Q: What surface does the antibody cover on this target, a lysozyme inhibitor LprI family protein from Bacillaceae?

A: A largely helical face, where charged side chains mingle with hydrophobic ones. All structures and outcomes here are computed, so better or poorer describes a predicted interface that no experiment has tested.

Q: The target sequence is: MKEKYVKKINETKSEVEKLEATDSSTYALKKVEDDRWEIWDKLLNEIYGALKEQLSAEEMDQLKEEQRNWIKNRDERALEASLKYKGGTQEHLEYSAVSANITEERCYELVEDYMK

The starting Fv is: VH: EVKLHQSGAELVNPGASVKISCKAPGYFAHGYFNEWVKQRPGHGLEWIGEIIYNFDIENYNEKFKDKATFTADTSSNTAYMQLSSLTSDDSAVYYCAKPLFHYWGQGTTVTVSS VL: DIELTQSPSSMYASLGERVTITCKASQDIDKGLNWFQQKPGKSPKTLIYHSSLLADGVPSRFSGSGSGQDYSLIISSLEFEDMGIYYCLQRYDWPYTFGGGTKLELK

Computed backbone of the complex, before any changes:
């Protein structure tokens, strides 16, 4: 299982690196970051689903507590970063970019820490 | 303005159950949280609990653990709260909210007939 | 549970007056405090989150400050539309808890 998801992470990273903005506008840049965040979020949910099927009840209880704390932390960190650009599309761009980065990081952490 | 849409007012008999829905706009696909809050005149606001439905995580205020049950339909981005064994103390306005985005539903009035 | 004590419970103020509402937590909540306004018959409206961060669409006359156990909501120049009940909420630890509210009325 771990080898499968290490491969999926690497494939996902290659996929997101191909994303290109249609122009240099903040709107187009935000679209790229929204798409990147969505791609990593889908993989995160797949990894979590796989762990839910594999882990013992005790291990799953630990993972649930960690995931609860992680998502609160992600949302707070993304918000804090975005406030440098309060108002307009730049704020939302930064929120999406930081959220995508943190979600990518969590995919690696779950595979490394919980998969066999 | 972003607003959560809750199901309509309920008039119910004591001992019955009611299920309140809370639907977020589709662009909140990454917003997994739904908070639930009760408001009665003279009792202020009370946090009932929260659901993080993509991760199957539910946290209840101990006061409401035997009263409220949370579920969700991720395909429709809709959260639900069921209130069971209703009494007159359950007559209140119930709100859902998304705490990260700081948005509230319009409220659902539940009236338990006496 | 973390108790939030709001002061005052009610007050009268004049248009243009500076209004300060306080919320004291029973323990350090590390800026995990939101402020919201509720008008009669309406749902709550969030004003401030994380102690000092102004929510989207909220007028700049509103501000929040504080850390540790002591937090404040400030309206720099009261307007007629600011009448209502103000609540604090801590989201630091479960169960999340609300202050008792502050009713703000026109003098």
């Amino acid at each position: 299982m771990k080898e499968k998801y290490v491969k999926k992470i690497n494939e996902t990273k290659s996929e997101v690196e191909k994303l290109e903005a249609t122009d240099s506008s903040t709107y187009a840049l935000k679209k790229v970051e929204d798409d990147r965040w969505e791609i990593w979020d889908k993989l995160l949910n797949e990894i979590y689903g796989a762990l839910k099927e594999q882990l013992s009840a005790e291990e799953m209880d630990q993972l649930k507590e960690e995931q609860r704390n992680w998502i609160k932390n992600r949302d707070e960190r993304a918000l804090e970063a975005s406030l440098k650009y309060k108002g307009g599309t730049q704020e939302h761009l930064e929120y999406s970019a930081v959220s995508a980065n943190i979600t990518e990081e969590r995919c690696y952490e779950l595979v490394e820490d919980y998969m066999k | 303005e972003v607003k959560l849409h809750q199901s309509g007012a309920e008039l119910v008999n004591p001992g019955a159950s009611v299920k309140i829905s809370c639907k977020a706009p589709g662009y909140f696909a990454h917003g997994y949280f739904n908070e639930w809050v009760k408001q009665r005149p003279g009792h202020g606001l009370e946090w009932i609990g929260e659901i993080i439905y993509n991760f199957d995580i539910e946290n209840y205020n101990e006061k409401f653990k035997d009263k409220a049950t949370f579920t969700a339909d991720t395909s429709s981005n809709t959260a639900y709260m069921q209130l069971s064994s209703l009494t007159s103390d359950d007559s209140a306005v119930y709100y859902c909210a998304k705490p990260l985005f700081h948005y509230w539903g319009q409220g659902t009035t539940v009236t338990v007939s006496s | 549970d973390i108790e939030l004590t709001q002061s005052p419970s009610s007050m009268y103020a004049s248009l243009g007056e500076r209004v300060t509402i306080t919320c004291k937590a029973s323990q350090d909540i590390d800026k995990g405090l939101n402020w919201f306004q509720q008008k009669p018959g309406k749902s709550p409206k969030t004003l401030i989150y994380h102690s000092s961060l102004l929510a989207d669409g909220v007028p700049s006359r509103f501000s929040g400050s504080g850390s540790g156990q002591d937090y404040s909501l400030i309206i720099s120049s009261l307007e007629f539309e600011d009448m209502g009940i103000y609540y604090c909420l801590q989201r630091y630890d479960w169960p999340y808890t609300f202050g008792g509210g502050t009713k703000l009325e026109l003098k």

How do they meet?

A: Numbering runs sequentially along each chain, without an antibody scheme. Heavy CDR-H1 reaches target Trp37, Glu38 and Ile71, while CDR-H2 covers Tyr48, Lys52 and the stretch from Lys64 to Ile71. CDR-H3 meets target Asp75, and the light chain touches Arg68, Lys72, Leu79 and Leu83. Each mutant is compared with the parent, the best design so far.

Q: What does light p.Leu53Tyr/p.Leu54Ile do?

A: Computed binding is essentially unchanged. In CDR-L2, Tyr53 keeps the leucine's contact with target Leu83 and adds Lys86, which position 54 only grazes either way. The extra reach brings no evident benefit, and the parent stays.

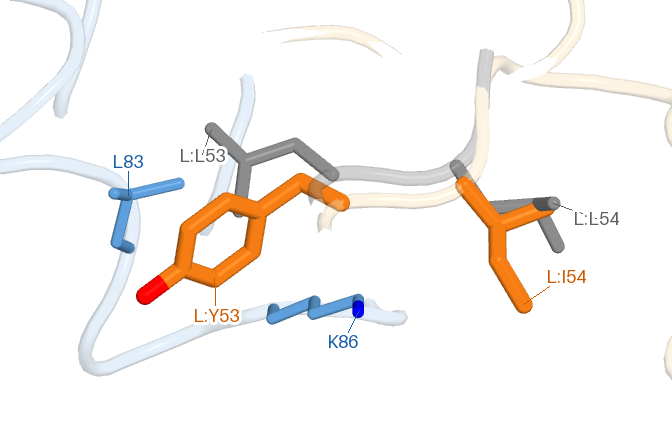
Light p.Leu53Tyr/p.Leu54Ile near target Leu83 and Lys86, with old side chains gray, new ones orange and target residues blue. Dashes in these pictures mark polar contacts in a single prediction; the description keeps to bonds found in a majority of the models.

Q: And heavy p.Phe55Tyr/p.Tyr103Ser?

A: This is a better predicted binder and becomes the parent. In CDR-H2, Tyr55 retains packing against target Tyr48, Gln67 and Ile71 and the backbone hydrogen bond to Tyr48. It loses target Trp70 but hydrogen-bonds to Asn45. Position 103 in CDR-H3 has no lasting contact either way. The added hydroxyl plausibly helps, though the two replacements are not separated.

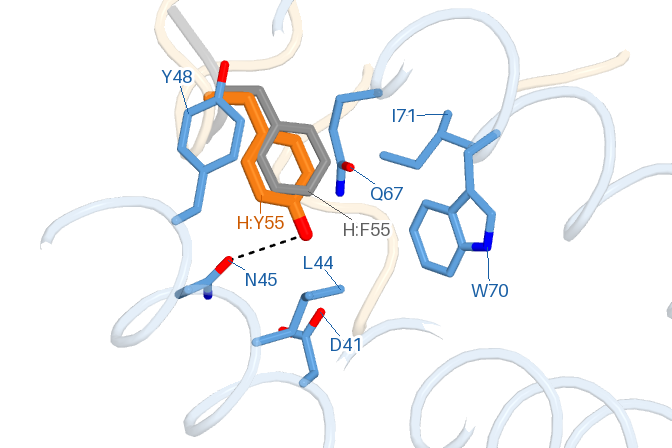
Heavy p.Phe55Tyr with target Asn45, Tyr48, Gln67, Trp70 and Ile71.

Q: How does light p.Arg91His fare?

A: Computed binding goes up sharply, and the replacement is kept. This CDR-L3 position trades a salt bridge with target Glu76 for a backbone hydrogen bond to Lys72. Target Arg68 leaves heavy Asn59, gaining a salt bridge with heavy Glu50 and a hydrogen bond with light Tyr96. Heavy Tyr55 also packs against target Asn45. The shorter, mostly neutral histidine may let the loops settle better around the target's positive charges.

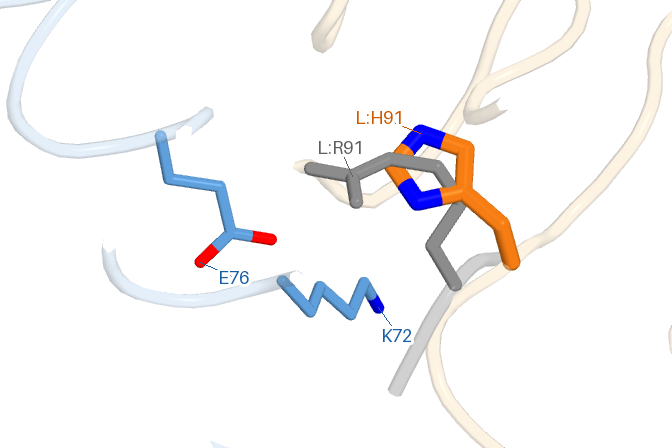
Light p.Arg91His with target Lys72 and Glu76.

Q: What about light p.Tyr92Asp, next door?

A: The prediction hardly moves, so the parent stands. Neither side chain holds a steady contact with the target, which probably explains the indifference.

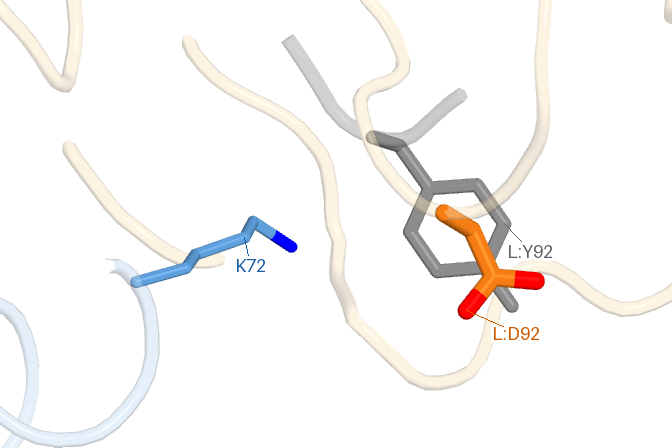
Light p.Tyr92Asp near target Lys72.

Q: What comes of heavy p.Tyr55Gln/light p.Trp94Arg?

A: A much poorer predicted binder, which is dropped. Heavy Gln55 hydrogen-bonds to target Asn45 and Gln67 but loses the ring's packing on Ile71. In CDR-L3, Trp94 lay against target Arg68, whereas Arg94 forms a salt bridge with Glu65 but brings like charge close to Arg68. Lost packing, repulsion or both could be responsible.

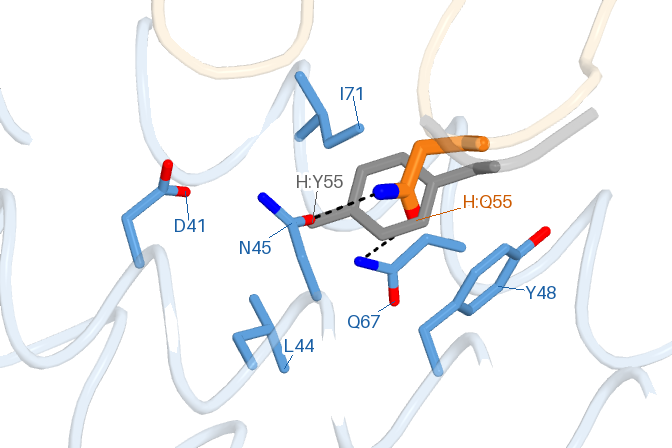
Heavy p.Tyr55Gln with target Asn45, Tyr48, Gln67 and Ile71.

Q: And light p.Leu54Tyr?

A: Computed binding goes down, and the leucine stays. The ring rests against target Lys86, which leucine only brushed. That added contact does not explain the decline.

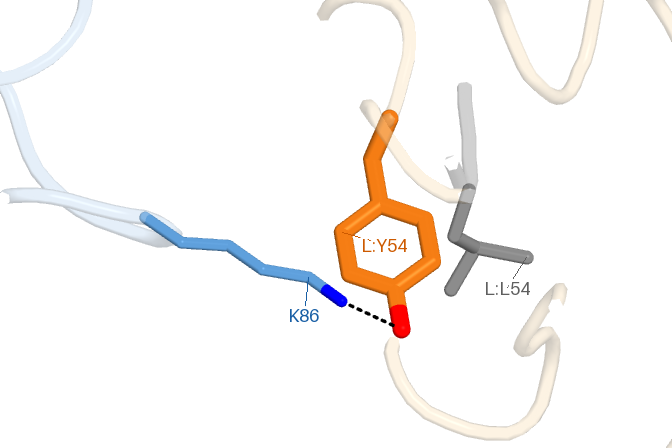
Light p.Leu54Tyr beside target Lys86.

Q: What happens with heavy p.Ile57Met?

A: It is a poorer predicted binder and is set aside. This CDR-H2 methionine adds target Gln67 to isoleucine's contacts with Lys64 and Arg68. However, heavy Tyr55 loses its packing on target Asn45 and its backbone hydrogen bond to Tyr48, and heavy Asp56 loses its backbone bond to Lys64. The branched isoleucine may brace the loop better.

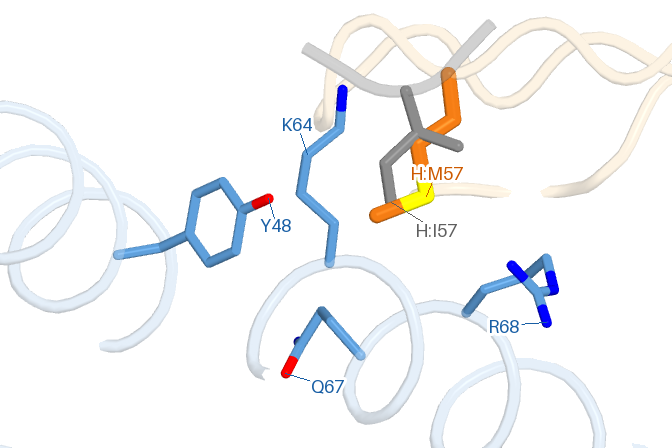
Heavy p.Ile57Met with target Tyr48, Lys64, Gln67 and Arg68.

Q: How about heavy p.Phe33Ile?

A: Computed binding goes up, making this the parent. In CDR-H1, phenylalanine touched target Ile71, while isoleucine touches both Ile71 and Lys72. Heavy Tyr32 now meets target Asp75, and heavy Leu100 reaches Leu79. A smaller hydrophobic group seems to allow a closer fit along this helix.

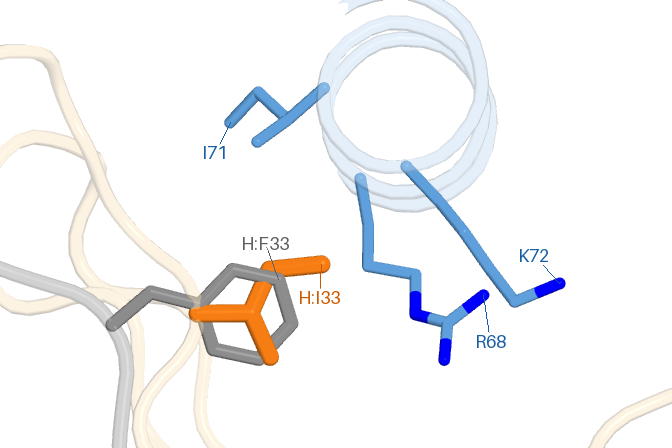
Heavy p.Phe33Ile with target Arg68, Ile71 and Lys72.

Q: In the same loop, what does heavy p.His30Ile/p.Gly31Phe do?

A: Computed binding falls steeply, and neither replacement is kept. His30 lay against target Trp37 and made a backbone hydrogen bond to Arg74, whereas Ile30 contacts Asp41 instead. Phe31 only skims target Arg74. Heavy Tyr32 and Ile33 lose target Asp75 and Lys72, respectively, suggesting a displaced loop, though either replacement could cause it.

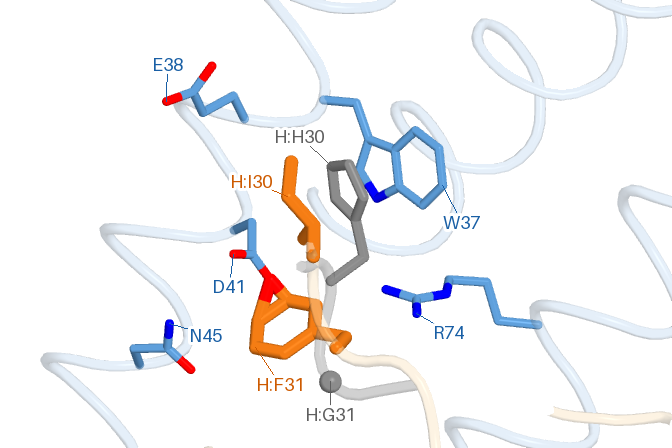
Heavy p.His30Ile/p.Gly31Phe with target Trp37, Glu38, Asp41 and Arg74.

Q: And heavy p.Gly31Thr alone?

A: This is a far poorer predicted binder, so glycine remains. Glycine grazes target Ile71 and Arg74, threonine only Arg74. The same Tyr32 and Ile33 contacts vanish, along with heavy Leu100's hold on target Asp75. Glycine may permit a backbone shape or close approach that both threonine and phenylalanine hinder.

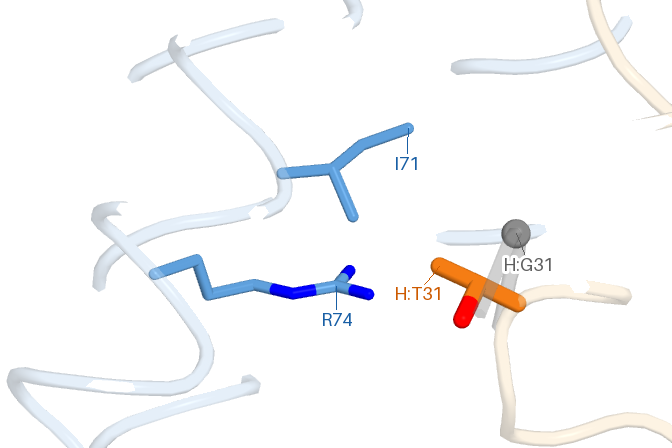
Heavy p.Gly31Thr near target Ile71 and Arg74.

Q: What is the outcome of heavy p.Tyr32Ile/light p.Leu53Phe?

A: Computed binding goes down a long way, and the parent stays. Light Phe53 adds target Leu83 to the leucine's current contact with Glu80. Heavy Ile32, however, loses target Asp75, and heavy His30, Ile33 and Leu100 lose Arg74, Lys72 and Leu79, respectively. The pattern points toward position 32 without isolating it.

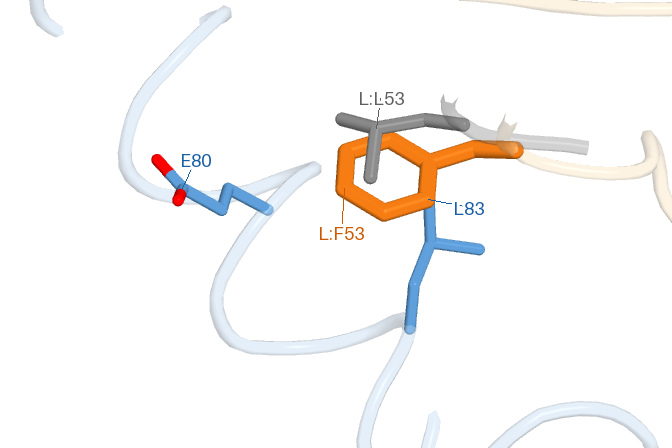
Light p.Leu53Phe with target Glu80 and Leu83.

Q: What about heavy p.Tyr32Pro?

A: It gives a much poorer predicted binder and is discarded. Proline also loses target Asp75, and heavy His30, Ile33 and Leu100 again shed contacts, despite new ones from heavy Tyr27 to target Asp41 and heavy Asn54 to target Asn45. Taken with the isoleucine result, this suggests that tyrosine both reaches the helix and supports its neighbors.

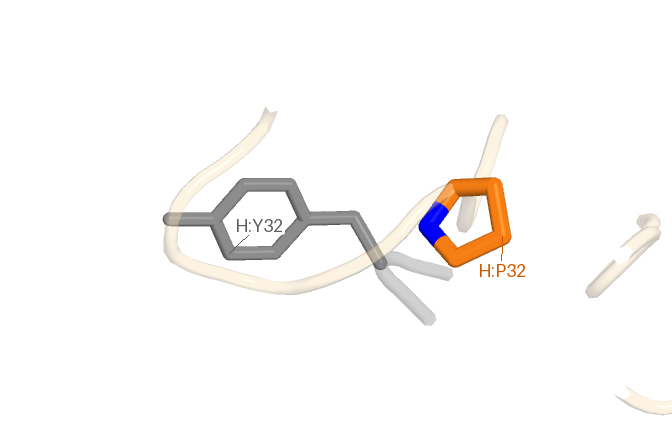
Heavy p.Tyr32Pro, with no target residue near enough to draw.

Q: How does light p.Trp94Leu compare?

A: It is a better predicted binder and takes over as parent. Leucine lies against target Arg68 just as tryptophan did, so the contacts do not explain the gain. A compact, uncharged group may simply fit better beside that arginine.

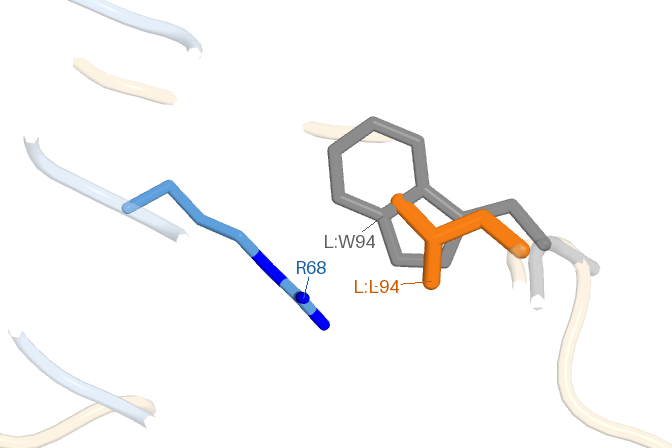
Light p.Trp94Leu beside target Arg68.

Q: And light p.Gly32Lys?

A: Computed binding stays level, so it is not adopted. This CDR-L1 position goes from no steady contact to a salt bridge with target Glu76, and light His50 gains a hydrogen bond to Glu80. The cost of immobilizing lysine and stripping away water may cancel the attraction.

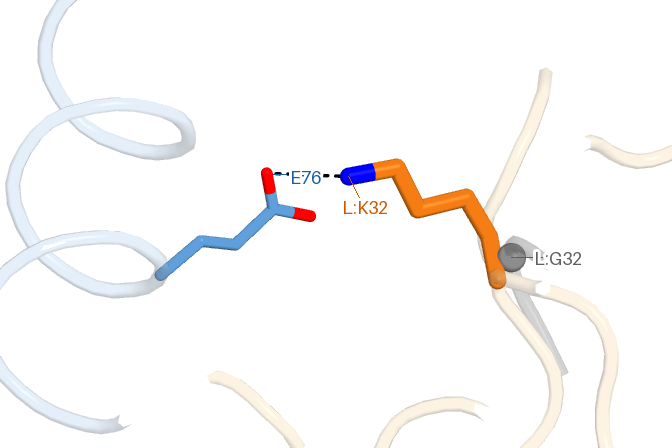
Light p.Gly32Lys with target Glu76.

Q: What does heavy p.Ala29Lys change?

A: The predicted binder is neither better nor poorer, and the parent remains. Although in CDR-H1, neither alanine nor lysine engages the target steadily.

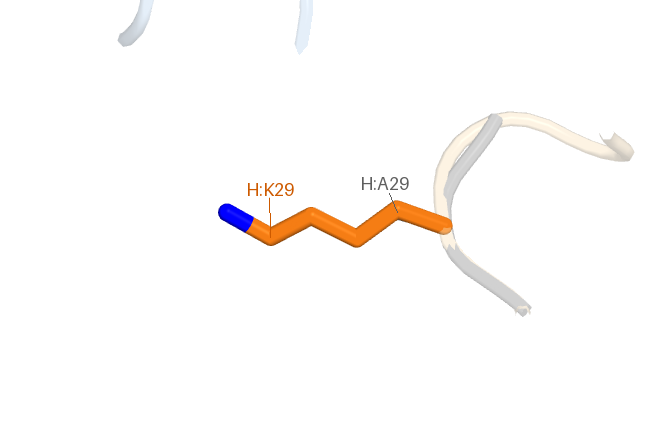
Heavy p.Ala29Lys, with no target residue within drawing range.

Q: And heavy p.Leu100Tyr?

A: Computed binding is about the same, and leucine is retained. In CDR-H3, it spans target Asp75, Glu76 and Leu79, while tyrosine packs against Lys72 and Asp75 and hydrogen-bonds to Asp75. Light Leu53 picks up target Leu79 and light Tyr96 bonds to Lys72, but heavy Tyr32, heavy Ile33 and light His50 lose contacts. It looks like an even trade.

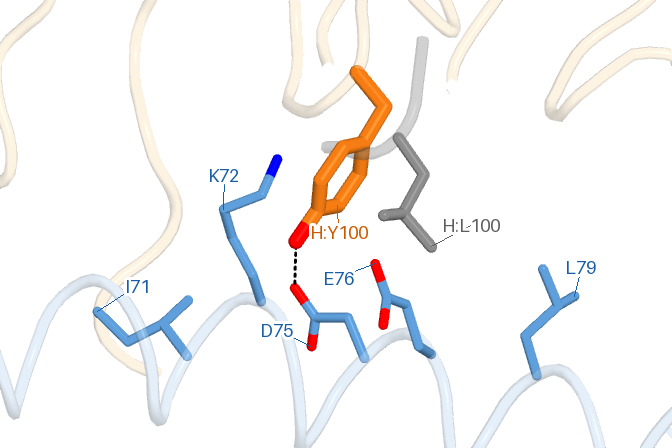
Heavy p.Leu100Tyr with target Lys72, Asp75, Glu76 and Leu79.

Q: What follows from heavy p.Glu50Arg?

A: Computed binding drops heavily, so glutamate stays. In CDR-H2, the salt bridge with target Arg68 gives way to two neighboring positive charges. Light Tyr96 loses its hydrogen bond to that arginine, and heavy Tyr32 and Ile33 lose contacts too. Repulsion is the likely cause.

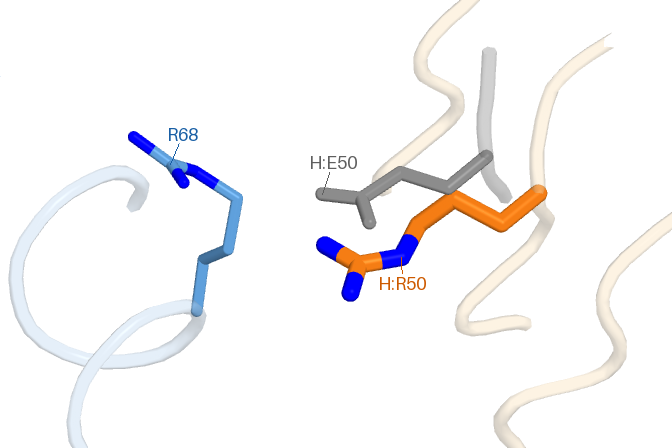
Heavy p.Glu50Arg beside target Arg68.

Q: And heavy p.Tyr55Val?

A: The mutant is a far poorer predicted binder and is not kept. Valine preserves the contacts with target Tyr48, Gln67 and Ile71 but no longer reaches Asn45. Heavy Ile52 loses target Ile71, while heavy Tyr32 and Leu100 lose Asp75. This site seems to need a ring's bulk, which glutamine also lacks.

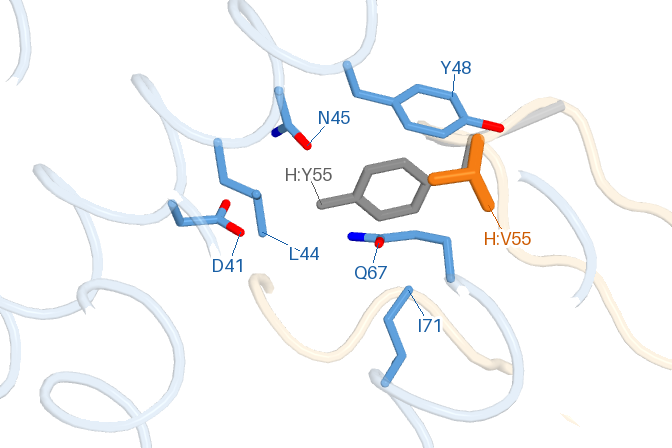
Heavy p.Tyr55Val with target Asn45, Tyr48, Gln67 and Ile71.

Q: Which design is best overall?

A: The one combining heavy p.Phe33Ile/p.Phe55Tyr/p.Tyr103Ser with light p.Arg91His/p.Trp94Leu. It is a far better predicted binder than the start, with a confidently modelled interface.

Its sequence is: VH: EVKLHQSGAELVNPGASVKISCKAPGYFAHGYINEWVKQRPGHGLEWIGEIIYNYDIENYNEKFKDKATFTADTSSNTAYMQLSSLTSDDSAVYYCAKPLFHSWGQGTTVTVSS VL: DIELTQSPSSMYASLGERVTITCKASQDIDKGLNWFQQKPGKSPKTLIYHSSLLADGVPSRFSGSGSGQDYSLIISSLEFEDMGIYYCLQHYDLPYTFGGGTKLELK

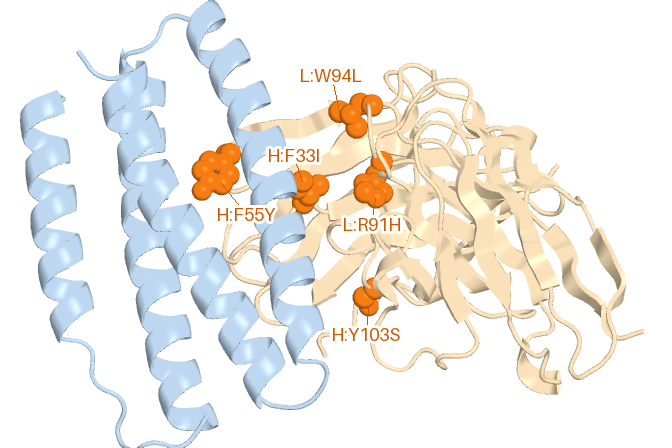
The final complex, with the target pale blue, the binder pale orange and side chains that differ from the start as orange spheres.

Q: What does this target want from a binder?

A: The predictions favor a close fit along the target helix carrying Arg68, Ile71, Lys72 and Asp75. Around Arg68, they favor an acid at heavy 50, a hydrogen-bonding tyrosine at light 96, and aliphatic side chains at light 94 and heavy 57. Compact isoleucine at heavy 33 and histidine at light 91 suit target Lys72. At heavy 55, tyrosine spans target Asn45, Tyr48, Gln67 and Ile71, beside heavy Asp56's salt bridge to Lys52. Heavy Gly31 and Tyr32 appear to hold CDR-H1 in place, while heavy 100 accepts leucine or tyrosine.

They disfavor positive charge beside target Arg68, a small side chain at heavy 55 and disturbance of heavy 31 or 32. Extra contacts toward target Glu76, Leu83 or Lys86 bring no predicted gain in these mutants, so a new contact is best judged together with what its neighbors lose.